# Fitting a minibinder to a methionine- and tyrosine-rich site

Methionine and tyrosine side chains offer a partner nonpolar surface, whereas hydroxyls and exposed backbone groups need hydrogen bonds to replace any water they lose. A site that mixes them asks a binder to do both jobs in a small space. Such a site, a short helix and its flanking loops, was the subject here, on a putative autolysin regulatory protein from Lactobacillaceae.

Target sequence: MSGLDNQMDSLFPQIDKDKTVENCKHFLGSVFPRMLRISGLTSANYDAMIADLKSPTMDGMPKSPTTLNNADTTIVRRAYAQQIVKRTVEAIGRCNNVGKELLSMRYLDNYTDTMCYMSIGYSRSHYFDHIKPGALLQFADAYLLDDLHIYKSDSNQTQSGL

Starting minibinder: NDGRMTPEEFLEALKELLLAFAEQFGATDRMKAALPEIEKPGATADFKKKARKLIRLIGEFAAEFGSPALERAFEFAKAKMEEMAKKA

Predicted complex (target, then binder):
């Protein structure tokens, strides 16, 4: 009994939910839009990626640039930004139905939070207290390029200077 | 009660959308002039009539400013009001 619990705690440490939610909001609200701009994706390419969100057969990342063969930081940054955009869209697509709808509206289509909770039919307080935090935690679980969780064991109140 | 939106909360959300878009497009004075006429005690007390008037204002702003966000808000608010009207 205790051996299995210890293994689960080692692999899945306790999450600081509030800090994780804040980190996800920062990522989706600030990092993602900047990565989308850096990515060089056209509106058509981005719209196609979002349309594939509704298809379970999305076949991975967009085709890599044909001439990525040097240390040019601009080309590397663009390729990395495209990966972030793709994995973000995929992670939103793996949330439950409510979370997928909410995060797609809020962060992919840039609806306001008010329009989001009107769409899914929840009060403002229930949306902010429960629905949106729950969707953001599901997003963190599904996001593959980085661990967006903040763990209680690693959580400290002091922000690093960096 | 599962935290579902009430009709009164729906009206407040519509007003918030109108004010936010009015501010974005420099039409705040027009919106502030229009809201008291909709909310007058003698003008209408019916939820459906108030919602319809607010949605009409969103549609007028959408037509005037051509914003995709206003167009989405208008179509969404209209569909949602129709859903709530069927439940009443």

All structures and shifts in binding came from computation, not measurement.

Below, residues numbered above 100 belong to the target and all others to the 88-residue binder. At the start, the binder's N-terminal loop lay along I120 to S123, helix 1 covered T114, M115, Y117 and M118, and helix 4 reached Y111, M118 and S119. Each design was built from, and compared with, the best so far, called the working design.

## 1. A20E

A20E appeared to boost predicted binding. In helix 1, A20 had made no lasting contact, whereas glutamate reached far enough to hydrogen-bond with T114. A carboxylate is a good acceptor for a threonine hydroxyl, and this pairing probably outweighed the loss of L17's packing against M118. The change entered the working design.

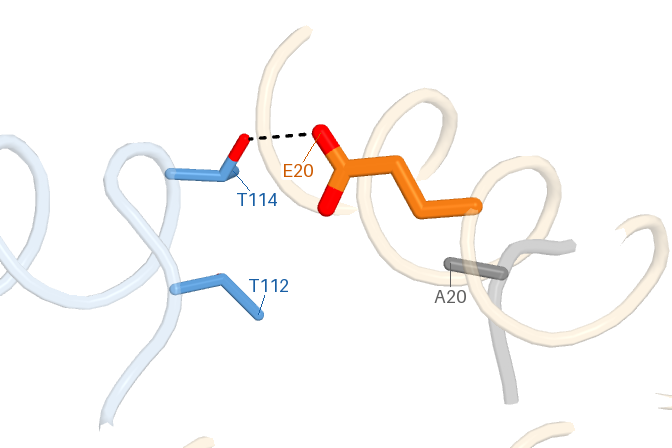
A20E near target residues T112 and T114, with the old side chain gray, the new one orange and the target's residues blue. Each close-up shows one of several predicted models, with close polar atoms joined by dashes; a bond that most other predictions lack is treated as absent in the text.

## 2. D2H, R72K and F76Y

The variant with D2H, R72K and F76Y was predicted to bind less strongly than the working design. Loop position 2 only grazed the target with either residue. In helix 4, K72 still rested on Y111 but lacked arginine's hydrogen bond to the D109 backbone. Y76 kept S119 and met M105, but left M115 and M118, perhaps because its hydroxyl suited them poorly. Either loss could have mattered, and the changes were discarded.

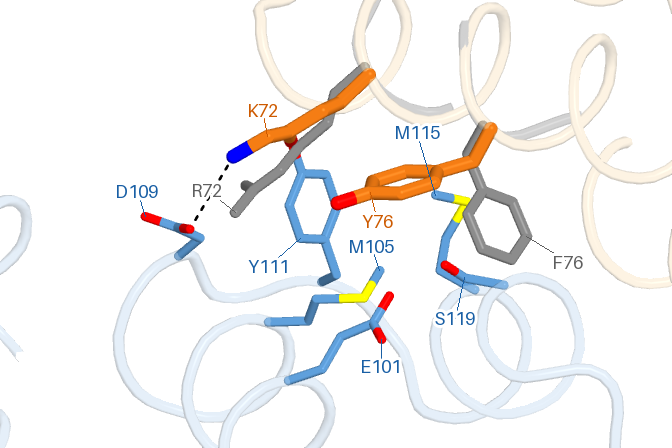
F76Y and R72K, with the old binder laid onto the new pose, near target residues M105, D109, Y111, M115 and S119.

## 3. R4N

Computed affinity following R4N turned out lower. From the N-terminal loop, R4 had lain against Y122 and hydrogen-bonded to both that residue and the I120 backbone. Asparagine merely brushed G121, Y122 and S123, apparently lacking the reach and the flat guanidinium group that served here. New packing between K80 and M118 did not compensate, and arginine stayed.

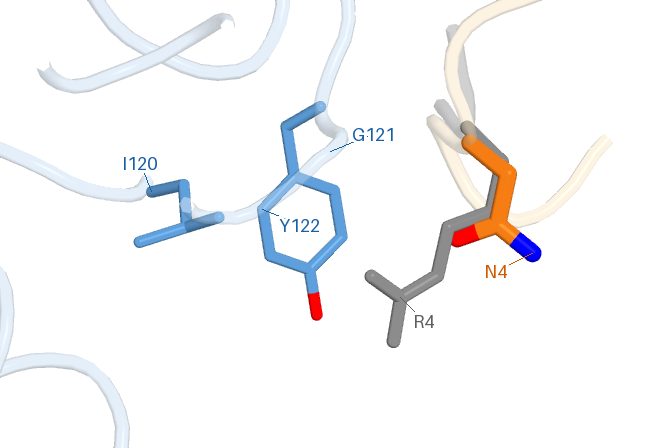
R4N beside target residues I120, G121 and Y122.

## 4. F76I

Modelled binding strength for the F76I variant seemed higher than for the working design. Isoleucine preserved phenylalanine's contacts with M115, M118 and S119 and added Y111, while K80 settled against M118. The gain came even though A13 left M118 and R72 lost its bond to the D109 backbone. A compact, branched side chain may have let helix 4 seat better than a rigid ring did. F76I was carried forward.

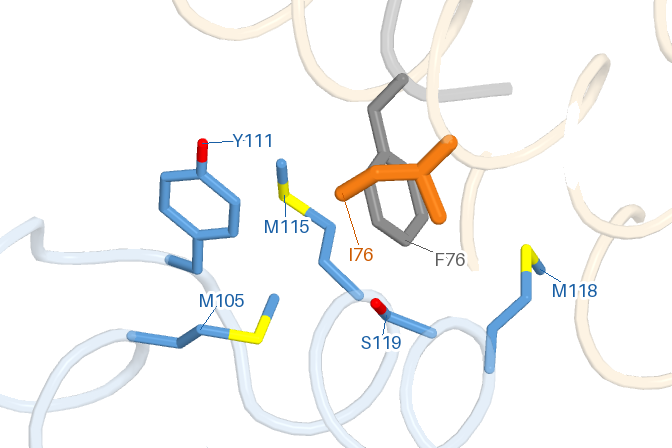
F76I among target residues M105, Y111, M115, M118 and S119.

## 5. P7R

P7R appeared to be neutral for predicted binding. Neither proline nor arginine at this helix 1 position had a steady hold on the target, so the new charge had no partner there. I76 lost touch with M115 at no evident cost. The working design remained as it was.

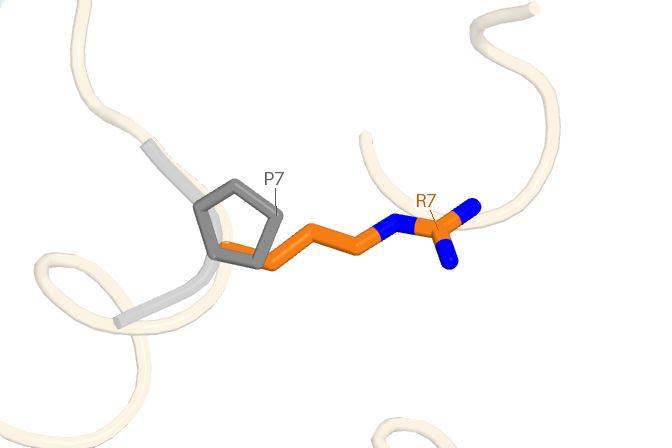
P7R, with no target residue near enough to be drawn.

## 6. R4M, E9A and K80Y

The variant carrying R4M, E9A and K80Y was expected to bind far less strongly than the working design. It could not be placed reliably on the target, so its contacts were unknown. Previously R4 had bonded to the I120 backbone, K80 had bonded to the S119 backbone, and E9 in helix 1 had only skimmed S123. Methionine cannot donate arginine's hydrogen bonds, and tyrosine may have crowded the end of helix 4, but the effects could not be separated. None was kept.

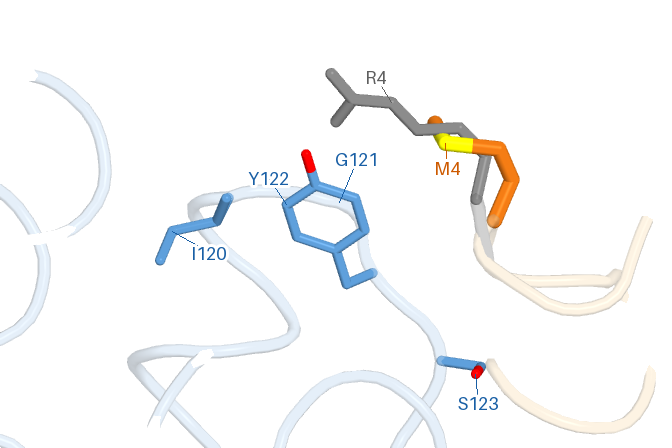
R4M near target residues I120, G121, Y122 and S123.

## 7. F10R

Predicted affinity following F10R turned out much lower, and no dependable arrangement of the complex emerged. F10 in helix 1 had packed against M118, a favorable meeting of an aromatic ring and a thioether side chain. Arginine probably put a charge where nonpolar surface was needed, and may also have disturbed the binder's own packing. Phenylalanine was retained.

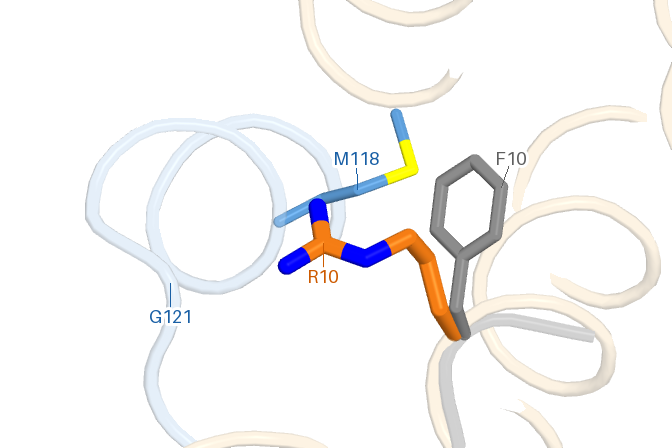
F10R beside target residues M118 and G121.

## 8. P7R, Q24E and A69L

With P7R, Q24E and A69L, computed binding strength seemed higher than for the working design. Positions 7 and 24 in helix 1 stayed clear of the target. In helix 4, A69 had scarcely reached M115, whereas leucine packed against both M115 and Y111. Nearby R72 gained a hydrogen bond to Y111 and contact with M115, although E16 lost its salt bridge with R124.

Fuller coverage of this tyrosine and methionine was a plausible explanation, especially as P7R alone had been neutral, but A69L was never tested by itself. All three changes joined the working design.

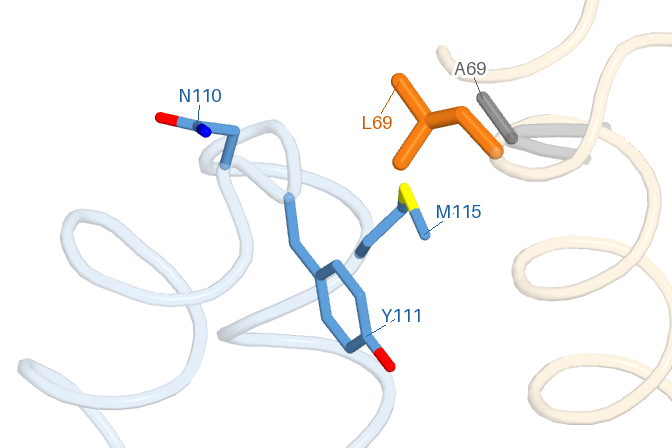
A69L next to target residues N110, Y111 and M115.

## 9. G42N

G42N appeared to leave predicted binding unaltered. This loop position had no sustained contact with the target as either glycine or asparagine, so the added amide contributed nothing to the interface. The change was not adopted.

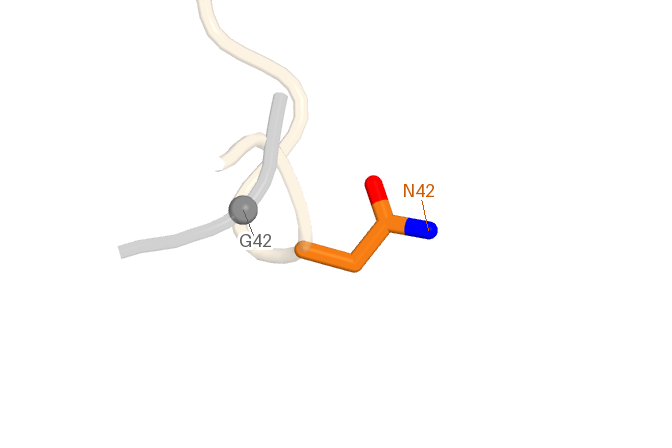
G42N, with no target residue within drawing range.

## 10. A27V, D46S and K80Q

The variant with A27V, D46S and K80Q was predicted to bind about as strongly as the working design. Position 27 in helix 2 and position 46 in a loop remained off the interface. Q80 kept lysine's packing on M118 but gave up S119, including the hydrogen bond to its backbone. R4's bond to Y122 and E16's contact with T114 also lapsed. These interactions seemed dispensable in this setting, but with no gain the changes were set aside.

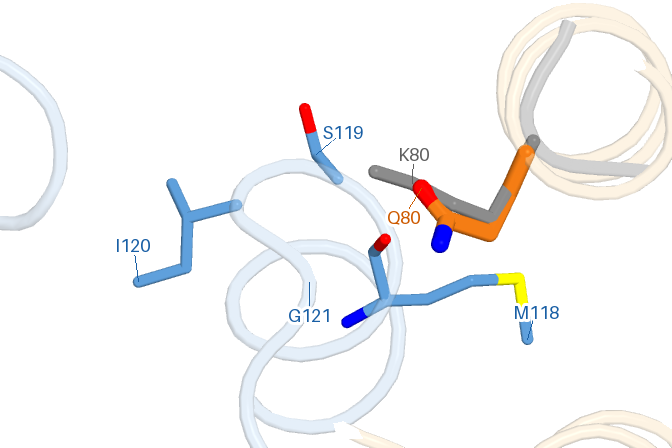
K80Q near target residues M118, S119, I120 and G121.

## 11. F10M, L70I and K80Q

Modelled affinity following F10M, L70I and K80Q turned out essentially unchanged. M10 packed against M118 as phenylalanine had, suggesting that a long nonpolar chain could stand in for the ring. Position 70 in helix 4 did not engage the target, and Q80 again held only M118. E16 gained a hydrogen bond to Y117 and a salt bridge with R124, while R4 lost its bond to Y122 and M5 left Y117. Gains and losses may have cancelled, and the working design stood.

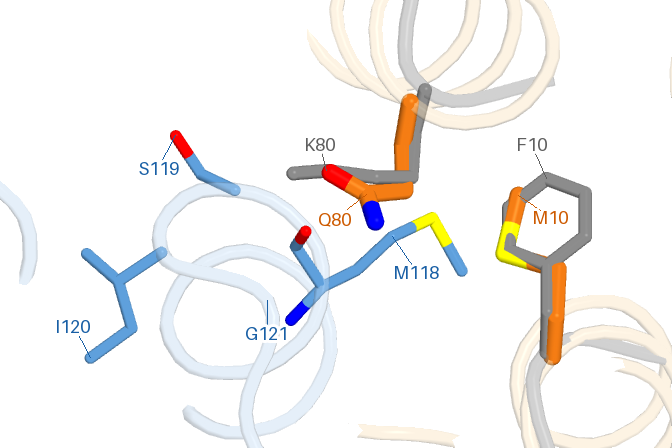
K80Q and F10M, with target residues M118, S119, I120 and G121.

## 12. M5Q, L14E and L69V

For the variant with M5Q, L14E and L69V, predicted binding strength seemed far lower than for the working design. In the N-terminal loop, Q5 kept the main-chain hydrogen bond with G121 and the packing on G121 and Y122, but lost Y117. In helix 1, L14 had rested on M118, which E14 hardly reached. The shorter V69 held M115 but not Y111.

Every change thus removed nonpolar contact, and A13's return to M118 did not offset this. A carboxylate beside methionine was a likely liability, though its share was unknown. The set was rejected.

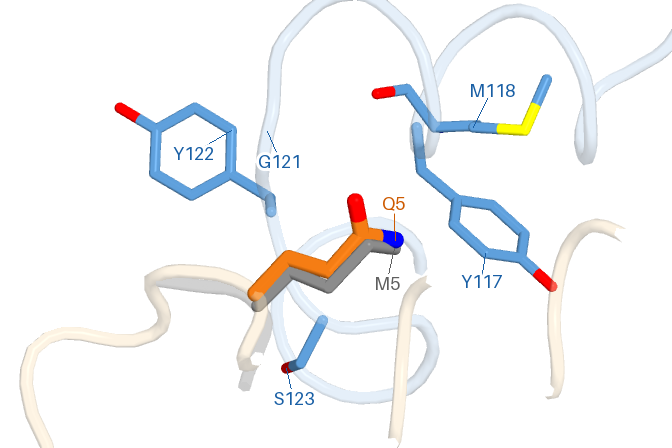
M5Q alongside target residues Y117, M118, G121, Y122 and S123.

## 13. R4K, A73F and A77P

Together, R4K, A73F and A77P appeared to compromise predicted binding. K4 kept contact with Y122 but none of arginine's hydrogen bonds. In helix 4, F73 extended alanine's contact with M115 to Y111 and M118, and P77 packed on M118, which A77 had only grazed. E20 lost its bond to T112, and R72 exchanged its Y111 bond and M115 contact for a bond to the D109 backbone.

The extra packing was therefore not enough. Lost hydrogen bonds, or proline's tendency to distort a helix, may have outweighed it. The changes were dropped.

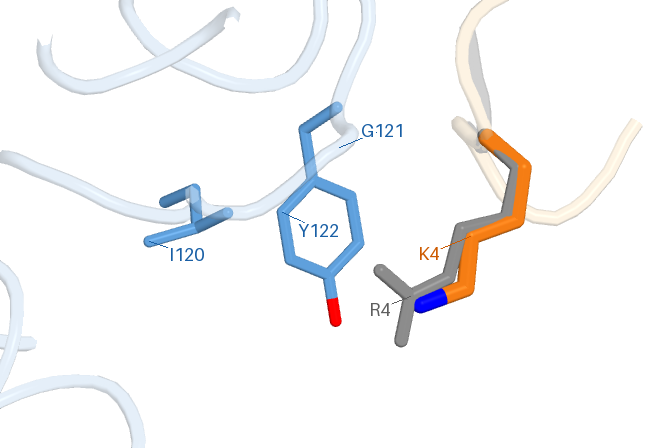
R4K beside target residues I120, G121 and Y122.

## 14. R4Y, F10I and E20N

The variant combining R4Y, F10I and E20N was computed to bind much less strongly than the working design. Y4 lay against Y122 but lost G121 and the bonds to I120 and Y122. I10, although nonpolar, no longer reached M118. The shorter, uncharged N20 only brushed T114, where glutamate had bonded to both T112 and T114. E16 found new polar partners in T114, Y117 and R124, but these apparently could not make up for losses spread across the site. None of the changes was taken up.

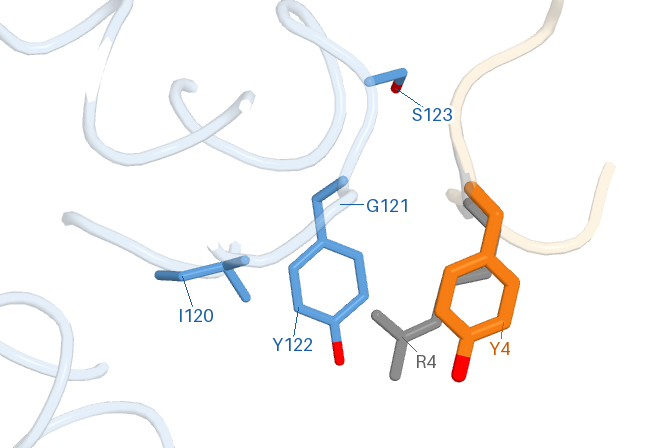
R4Y near target residues I120, G121, Y122 and S123.

## 15. K80Q

Predicted affinity following K80Q alone turned out about the same. Glutamine again stayed on M118 and released S119, while R72 lost its bond to Y111 and its contact with M115. Made in isolation, the change indicated that neither lysine's charge nor its bond to the S119 backbone was essential. With no advantage to glutamine, K80 remained.

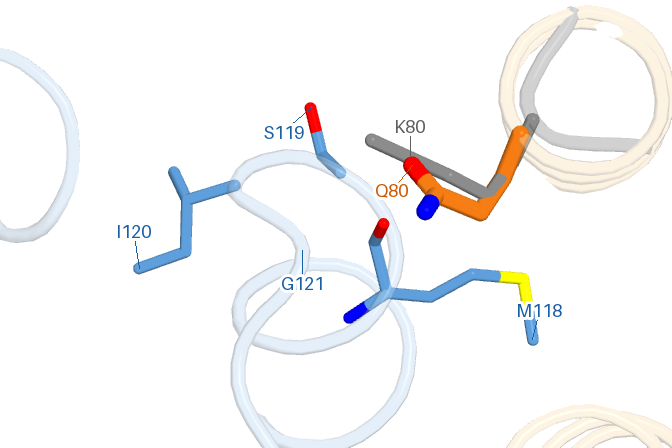
K80Q with target residues M118, S119, I120 and G121.

## What the predictions favored

The best design overall was design 8, which carried P7R, A20E, Q24E, A69L and F76I. It was predicted to bind far better than the starting minibinder, and its interface was modelled with confidence.

Final sequence: NDGRMTREEFLEALKELLLEFAEEFGATDRMKAALPEIEKPGATADFKKKARKLIRLIGEFAAEFGSPLLERAFEIAKAKMEEMAKKA

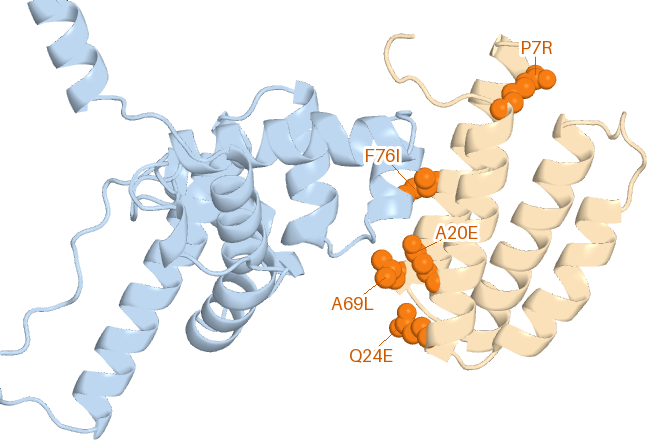
The whole final complex, with the target pale blue, the binder pale orange and side chains that differ from the start as orange spheres.

The predictions favored nonpolar coverage of Y111, M115 and M118. Helix 4 supplied it through L69, A73 and a compact I76, flanked by R72. Helix 1 covered M118 with L14, L17 and F10, where methionine also seemed acceptable.

Around that center, the models favored polar side chains with enough reach: glutamate at 20 for T112 and T114, and arginine at 4 for the I120 backbone and Y122. The N-terminal loop also paired its main chain with G121 and S123, and laid M5 against Y117 and Y122. Position 80 accepted lysine or glutamine, while changes at 7 and 42, away from the target, made little difference alone.

The clearest things to avoid were arginine at 10 and asparagine at 4, and every other replacement of R4 also occurred in a design predicted to be weaker. On the less certain evidence of combined changes, the predictions also argued against a carboxylate at 14, shorter side chains at 20 and 69, tyrosine at 76 or 80, and proline within helix 4.